A methionine on a beta strand, next to a glycine, marked a site of phenylalanines, aliphatic side chains and scattered charges on a lipocalin-like domain-containing protein from Flavobacteriales. The binder was a nanobody (VHH).

Target sequence: MKYLTTLIVLLVLNTDSNFDYKKLIGTWSRKSIANTKDTGVFIFKSDSTASFEVRKANTDNLIAGMTGPYSILKSKGILKVTMLGKEKTFKIIKLSQDTLTFTNVTENKEAQTFVRSK

Starting nanobody: QLQLVETGGGLVKPGGSLRLSCVVSGFEFSSFALAWVRQAPGKELEWVSSIEGRNGYTYYEDSVKGRFTISTDNAKNTLYLQMSSLKPEDTAVYYCARYDGWDFDEENIHWGQGTQVTVSS

Backbone model:
Amino acid sequence: MKYLTTLIVLLVLNTDSNFDYKKLIGTWSRKSIANTKDTGVFIFKSDSTASFEVRKANTDNLIAGMTGPYSILKSKGILKVTMLGKEKTFKIIKLSQDTLTFTNVTENKEAQTFVRSK
Amino acid sequence: QLQLVETGGGLVKPGGSLRLSCVVSGFEFSSFALAWVRQAPGKELEWVSSIEGRNGYTYYEDSVKGRFTISTDNAKNTLYLQMSSLKPEDTAVYYCARYDGWDFDEENIHWGQGTQVTVSS
């Protein structure tokens, strides 16, 4: 079990990627977090700062937020984000004008998909 | 082990004030975001206010701005909600919550048991 989990992580981290990373910049949303209808919003800025926000359904009012640095290993599609003093590592699976999909490699979780917000 | 325990609820007349407290054990405040969330009878959960532990930034739902103040006392591991100018529509069970995982696919909110606030003539 331990060796299989380690092998899966190594395979994901070593897969080459070729995305247009300028498309990462902007605002990305995903609905229905925390047993609420509220929206999770990821924001990536060109100054290497990311934000994660929780916004109230229907009004889009900001109801929680956190900010931290991010970095990308572009050849491998590895995205590292640090917020609240905790670093998480993601593998980008899809990056288009409208869609951002990645997996949480640190916690070995299923892929999450965000759609671009205006 | 993480525990969140709310106190300070009660019955108050419109225009009155209450201070809610939430004692939080088992973690360092500066590593998390903390919030007050309420549920009125027959309604879904409604976020009220939050504070980001690292930088102290505060956030308020529009209907409570200017009336409610969120704060922390790190020495006592306590989160507060000072409520004033209370209205009948503020009647709800109030929960304190910790947002621990800003990760994108998981609900990482830990809840207390709640404290009842009733605003009635």

All structures and changes in binding described here were predicted, not measured. Each step altered the template, meaning the best design so far, and substitutions were carried forward only where stated. Substituted residues always belong to the binder, and numbering is sequential along each chain, without an antibody scheme.

Step 1, Y59G+W102A, removed aromatic side chains from CDR2 and CDR3. Their contacts were unknown because the starting nanobody could not be placed reliably on the target. Introduced together, the substitutions compromised predicted affinity. The variant could not be placed either, leaving no structural explanation.

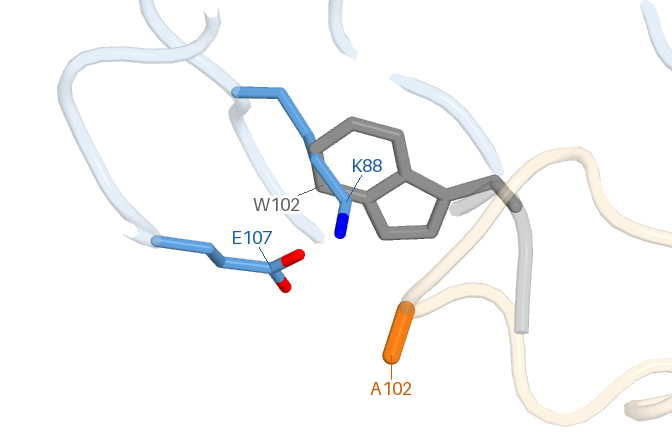
W102A near target Lys88 and Glu107, with the old side chain gray, the new one orange and target residues blue. Dashes in these pictures mark polar contacts in a single prediction; only those that persist from model to model count as bonds in the text.

Step 2, E107L, exchanged a CDR3 glutamate of unknown contacts for a hydrophobic residue. The modelled complex bound less tightly than the template's. Its geometry remained uncertain, and so did the cause.

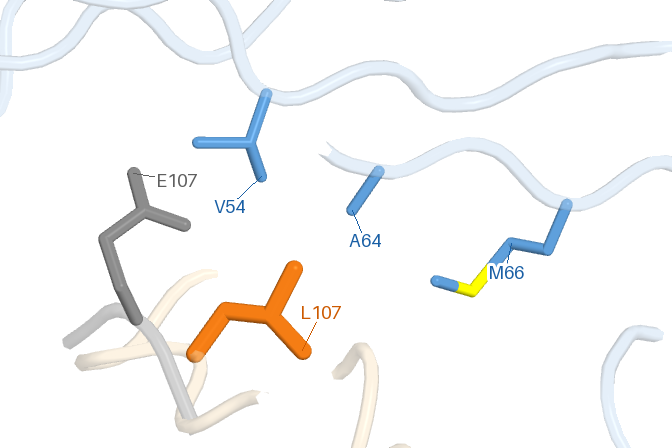
E107L with target Val54, Ala64 and Met66.

Step 3, E52D+Y57F, shortened an acid and removed a hydroxyl in CDR2, where neither residue had assignable contacts. Predicted recognition of the target was better, and the variant became the template. A defined binding mode emerged, with Asp52 against target Leu62 and Phe57 making no lasting contact. The shorter acid may have fitted better beside the leucine, though neither substitution was tested alone.

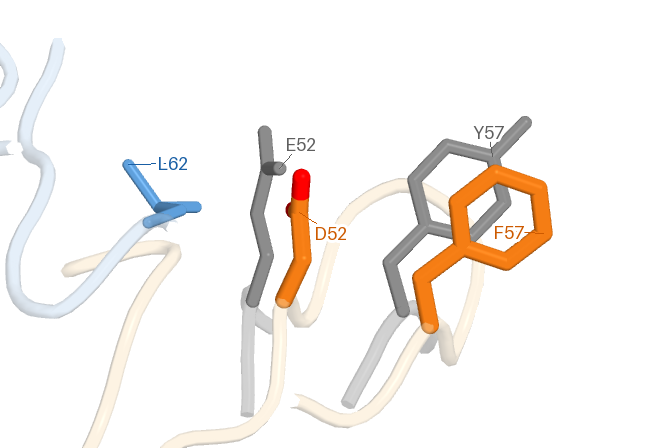
E52D+Y57F with target Leu62.

Step 4, N55G+G101F, put a glycine into CDR2 and took one out of CDR3. Neither old residue touched the target consistently. With both installed, the nanobody proved a far inferior binder in the prediction and lost its defined placement. Altered loop conformations were a possible cause, since glycine permits unusual backbone angles.

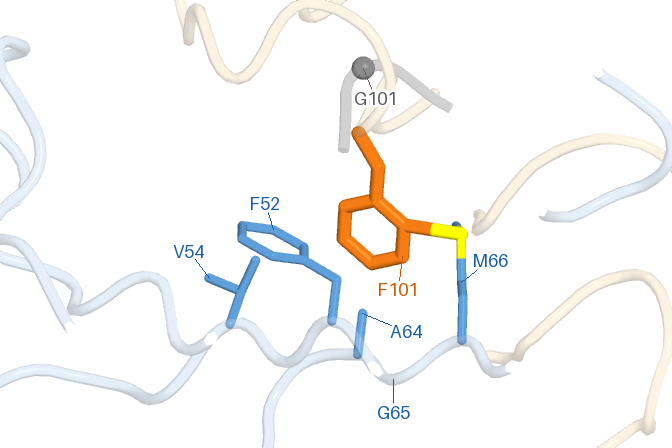
G101F with target Phe52, Val54 and Ala64 to Met66.

Step 5 was W102K+E107L. Binder Trp102 lay among target Phe42, Phe52, Met66, Val81, Met83, Lys88 and Phe90, while binder Glu107 grazed target Ala34. Computed affinity fell, and no dependable complex formed. A lysine would plausibly suit that largely hydrophobic pocket poorly, although E107L had already been unfavorable alone.

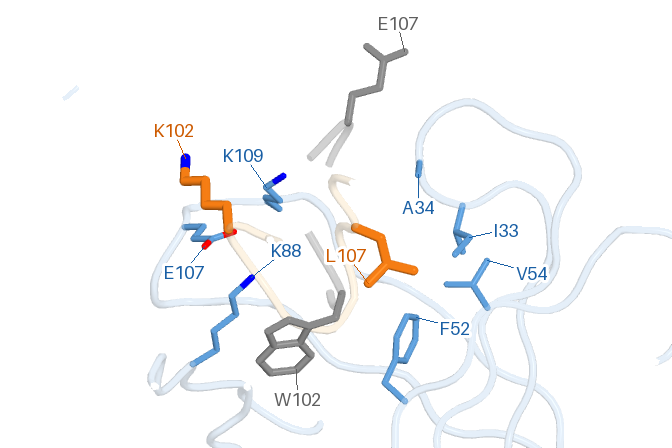
W102K+E107L with target Ala34, Phe52, Lys88 and Lys109.

Step 6 was F32Q+D103W. Phe32 in CDR1 rested on target Glu53, Leu62 and Gly65 to Thr67, bonding backbone to backbone with Gly65. Asp103 in CDR3 formed a salt bridge with target Lys88, touched Phe90 and hydrogen-bonded to Asn104 and Gln112, though it lay near the target's like-charged Glu107. The pair weakened predicted affinity. The new contacts were unresolved, and losing either the ring or the charge could have been responsible.

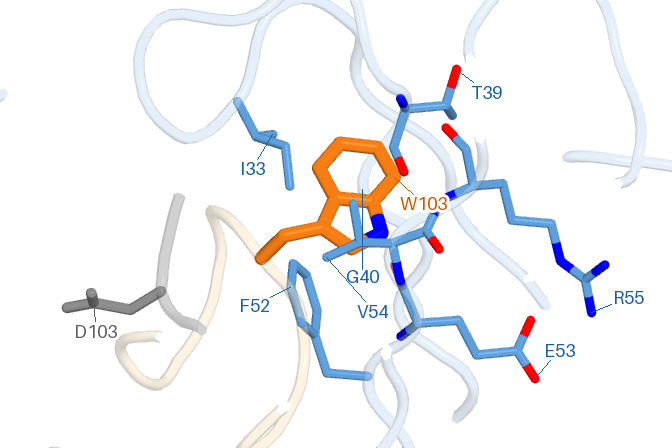
D103W with target Ile33, Phe52, Glu53 and Arg55.

Step 7, Y99H+E107P, altered CDR3, where Tyr99 contacted target Val54, Ile63 and Ala64, and binder Glu107 brushed target Ala34. The complex was predicted to bind more tightly, and both substitutions entered the template. His99 met target Ala64 and Met66, while Pro107 had no persistent partner.

Elsewhere, binder Trp102 gained a backbone hydrogen bond to target Lys88 and left target Phe52. Binder Ala33 lost its backbone bond to target Gly65, and binder Asp103 stopped packing against target Lys88. A smaller residue at 99, a stiffer backbone at 107, or both may have reseated the loop.

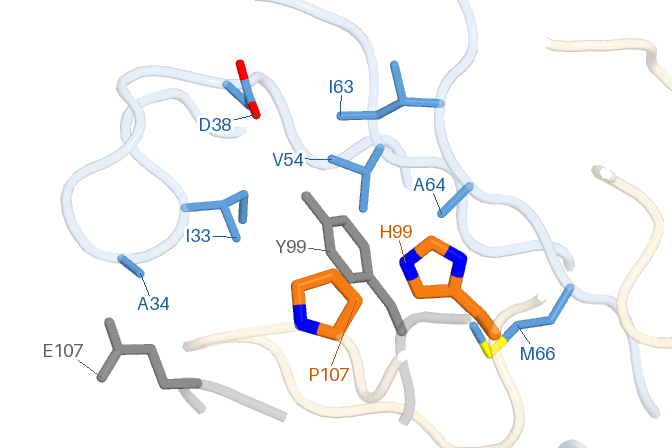
Y99H+E107P with target Ala34, Val54, Ile63, Ala64 and Met66.

Step 8 tried G101F alone, at a glycine now just reaching target Met66 and Leu84. Modelled recognition was much poorer. Phe101 did engage target Phe52, Val54, Ala64 and Met66, but CDR1 shifted. Binder Ser30 and Phe32 lost their backbone bonds to target Thr67 and Gly65, which bonded instead to binder Arg54 and Ala33, respectively. The added ring apparently cost more in disturbed backbone pairing than it returned in packing.

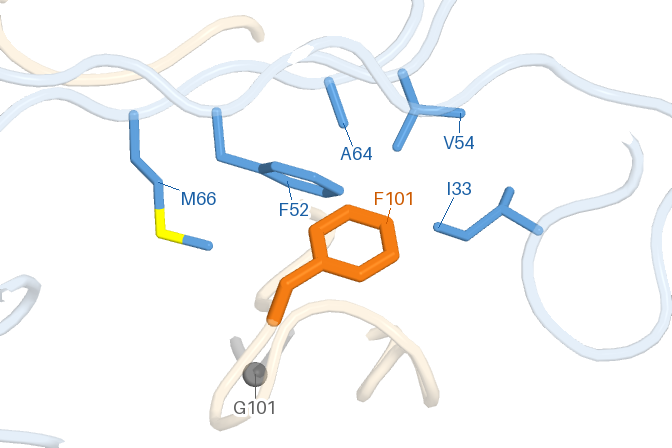
G101F with target Ile33, Phe52, Val54, Ala64 and Met66.

Step 9 was S30E+A33P in CDR1. Ser30 lay against target Thr67, their backbones hydrogen-bonded, and Ala33 touched target Leu62 and Ala64. The result was predicted to be a far inferior binder. Glu30 found no stable contact, Pro33 sat on target Leu62 and Gly65, and binder Phe32 lost its hold on that glycine. New contacts from Phe32 to target Leu84 and from binder Asp100 to target Met66 seemingly could not replace the backbone pairing.

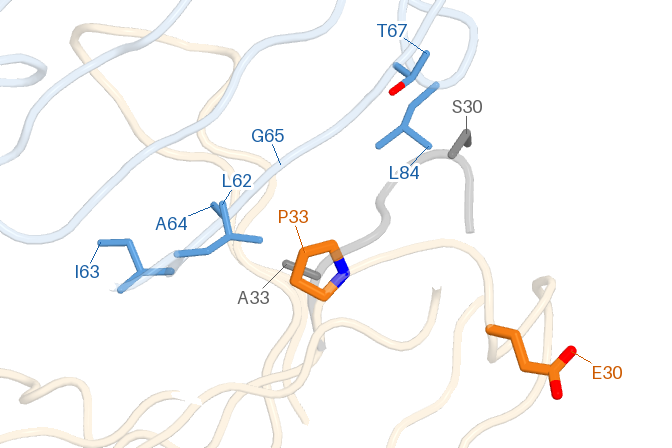
S30E+A33P with target Leu62 to Gly65, Thr67 and Leu84.

Step 10, H99Q, replaced the histidine lying against target Ala64 and Met66. Predicted affinity rose, and the variant became the template. Gln99 kept only the Met66 contact, so added contacts did not explain the gain. A flexible, neutral amide may have been easier to accommodate here than the ring of histidine or tyrosine.

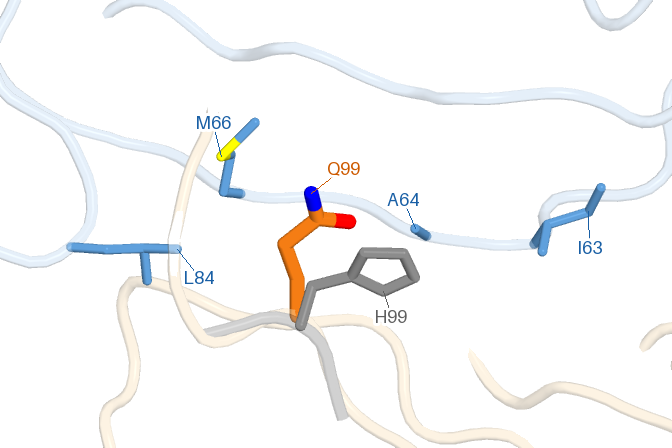
H99Q with target Ile63, Ala64, Met66 and Leu84.

Step 11 was F32I+E106M. Phe32 covered target Leu62 and Gly65 to Thr67, while Glu106 in CDR3 skimmed target Ala34. These substitutions severely compromised computed affinity and left the binding mode undefined. A beta-branched isoleucine may have been unable to lie over the target glycine as a flat ring could, although Met106 may also have contributed.

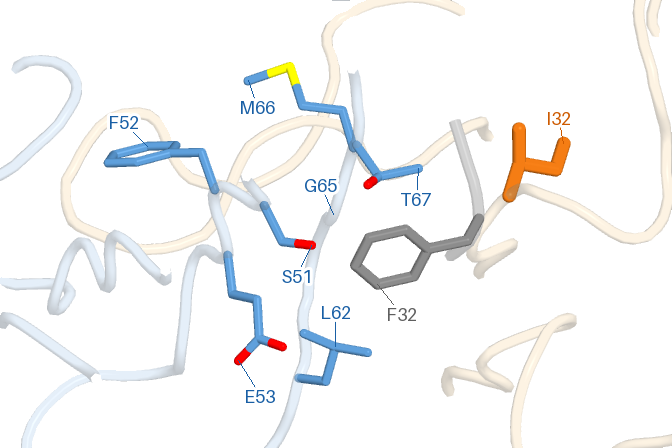
F32I with target Leu62, Gly65, Met66 and Thr67.

Step 12, A33T, enlarged the alanine tucked against target Leu62 and Ala64. The modelled complex bound far less tightly and had no settled geometry. As a single substitution, it suggested that there was little room for a branched, polar side chain so close to the target strand.

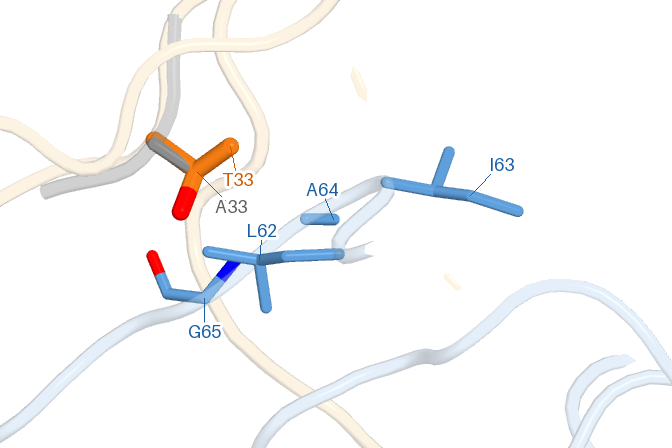
A33T with target Leu62, Ile63, Ala64 and Gly65.

Step 13, S31V+D100W, added hydrophobic bulk to CDR1 and CDR3. Both old residues lightly touched target Leu84, and Ser31 also grazed target Gly65 and Met66. Predicted recognition was much poorer. No reliable structure showed why, but light contact evidently did not guarantee space to fill.

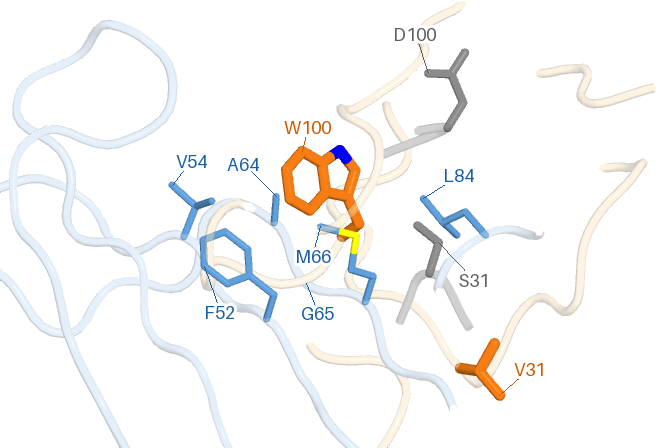
S31V+D100W with target Phe52, Gly65, Met66 and Leu84.

Step 14 was A35W+F104M. Ala35 in CDR1 only just reached target Ile63. Phe104 in CDR3 nestled among target Ile33, Phe42, Phe52, Phe90, Phe102 and Gln112, its backbone bonded to that of target Ala34. The variant was computed to be a much weaker binder. Trp35 packed against target Ile63 and Ala64 and hydrogen-bonded to the Ile63 backbone, while Met104 contacted target Arg30, Gly40 and Phe52. Withdrawal from most of the aromatic cluster probably outweighed anything the tryptophan offered, though the effects were not separated.

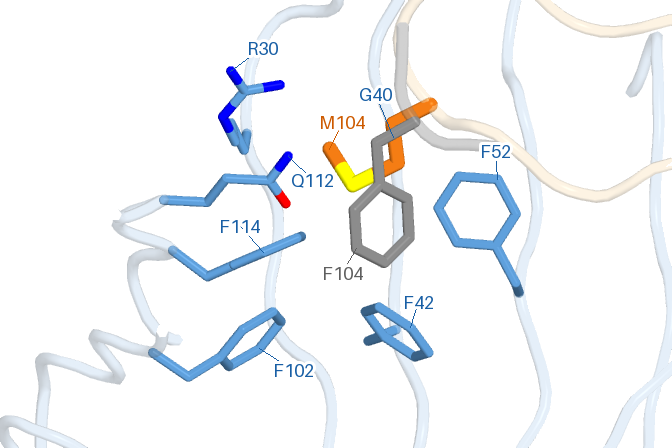
F104M with target Arg30, Gly40, Phe42, Phe52 and Phe102.

Step 15 was D105H+P107L in CDR3. Asp105 formed a salt bridge with target Lys109, and Pro107 by now rested on target Ala34. Expected affinity fell sharply. His105 touched target Lys109 and Gln112 without a salt bridge, and Leu107 moved to target Val54. Binder Trp102 regained target Phe52 but lost a hydrogen bond to the target's Lys86 backbone, while binder Phe104 and Ser30 lost packing with target Ile33 and Thr67, respectively. Removing the charge pair, the proline's rigidity, or both may have unsettled the loop.

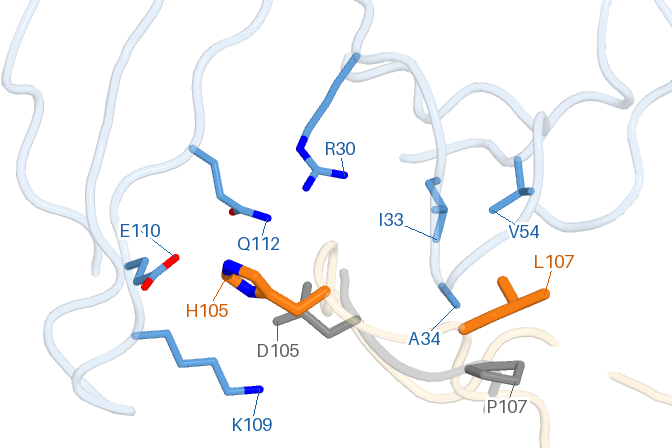
D105H+P107L with target Ala34, Val54, Lys109 and Gln112.

Step 16, S30A+Y59R, changed the serine paired with target Thr67 and the CDR2 tyrosine lying on target Asn61 and Leu62. Predicted affinity was badly compromised, and the nanobody could not be positioned with confidence. Alanine can still make backbone bonds, so the lost ring was a plausible cause, but a role for the serine hydroxyl was not excluded.

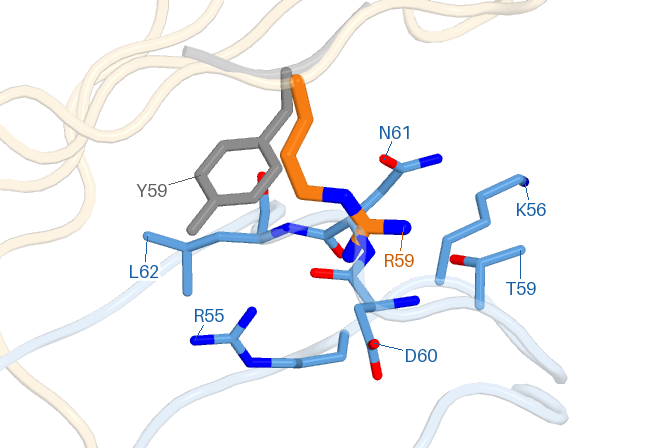
Y59R with target Arg55, Asp60, Asn61 and Leu62.

Step 17, S30E+D52S, in effect moved a negative charge from beside target Leu62 to the position contacting target Thr67. The complex was predicted to bind far less tightly, and its contacts were indeterminate. Every replacement of Ser30 had accompanied a large loss, but always alongside another substitution, so its share remained uncertain.

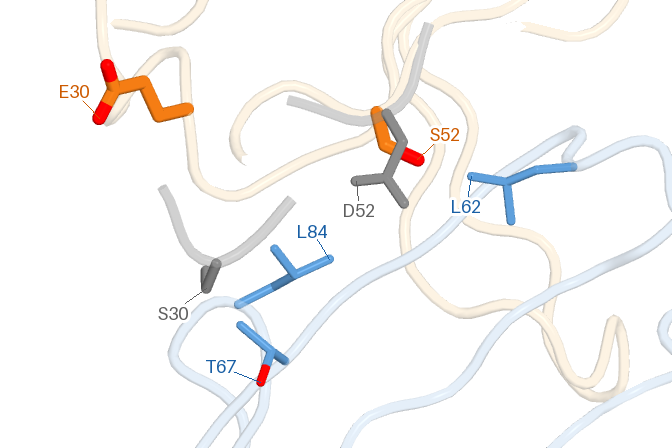
S30E+D52S with target Leu62, Thr67 and Leu84.

Step 18, F32Y+S50V, added a hydroxyl to the ring covering target Leu62 and Gly65 to Thr67, and replaced a CDR2 serine hydrogen-bonded to the target's Leu62 backbone. Computed recognition was far poorer, with no clear binding mode. Valine's side chain could not supply that bond, and the tyrosine may have been crowded.

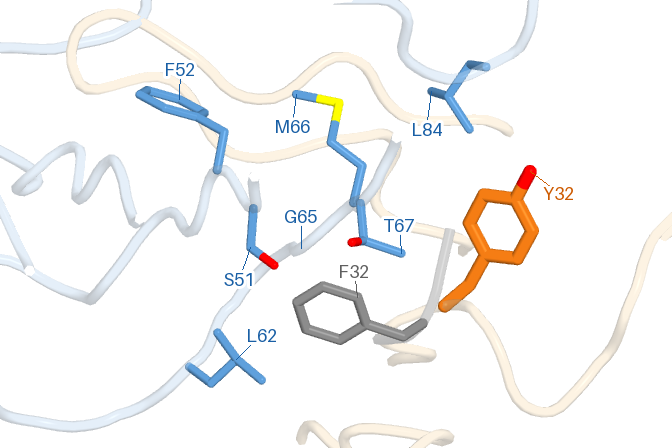
F32Y with target Ser51, Leu62, Gly65 and Thr67.

Step 19, D52E+Q99Y, restored two starting residues where Asp52 touched target Leu62 and Gln99 touched target Met66. With these installed, the nanobody was predicted to be a far inferior binder. Its placement was uncertain, but the result agreed with the earlier gains from smaller residues at these positions.

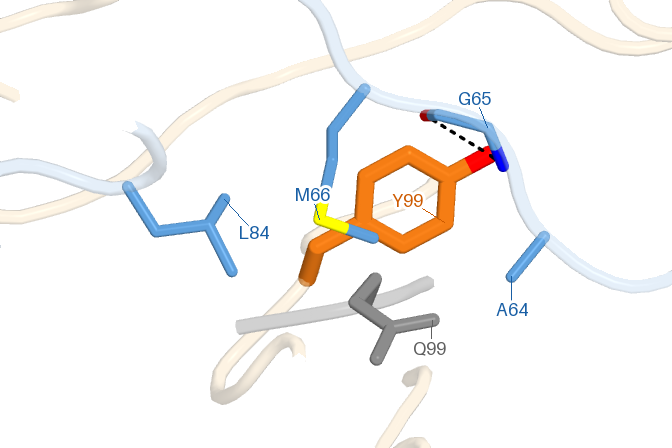
Q99Y with target Ala64, Gly65, Met66 and Leu84.

The best design was the template from step 10, carrying E52D+Y57F+Y99Q+E107P. Its predicted binding was far better than that of the starting nanobody, and its interface was modelled with moderate confidence.

Final nanobody: QLQLVETGGGLVKPGGSLRLSCVVSGFEFSSFALAWVRQAPGKELEWVSSIDGRNGFTYYEDSVKGRFTISTDNAKNTLYLQMSSLKPEDTAVYYCARQDGWDFDEPNIHWGQGTQVTVSS

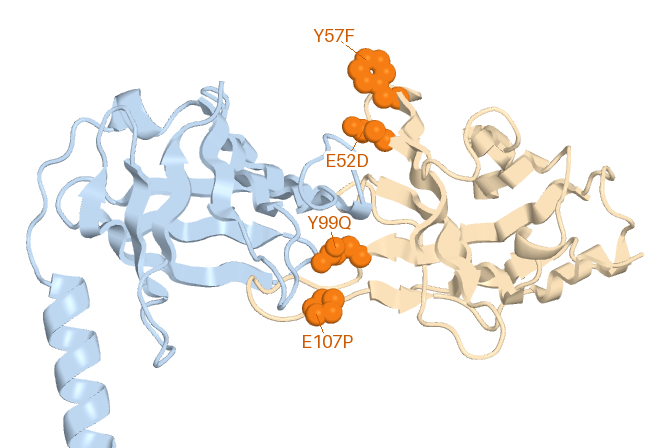
The whole final complex, with the target pale blue, the binder pale orange and side chains that differ from the start as orange spheres.

Overall, the predictions favored a binder that filled the target's hydrophobic pocket with large CDR3 aromatics: Trp102 toward target Met66, Val81 and Met83, and Phe104 among the target's phenylalanines. Acids flanked them, with binder Asp103 paired to target Lys88 and Lys109, and binder Asp105 to the same Lys109. The favored loop also had glutamine at 99, glycine at 101 and, less certainly, proline at 107.

Along target residues 61 to 67, the predictions favored a close backbone approach by binder Ser30 and Phe32, with a plain phenyl ring at 32 and a small alanine at 33. Binder Trp47, Ser50, Asp52 and Tyr59 held the target loop around Leu62, and binder Arg54 paired with target Glu53. The clearest things to avoid were added bulk at binder positions 33 and 101, a ring at 99 and leucine at 107. New hydrophobic contacts did not improve predicted binding when they came at the expense of the backbone pairing or the aromatic anchors.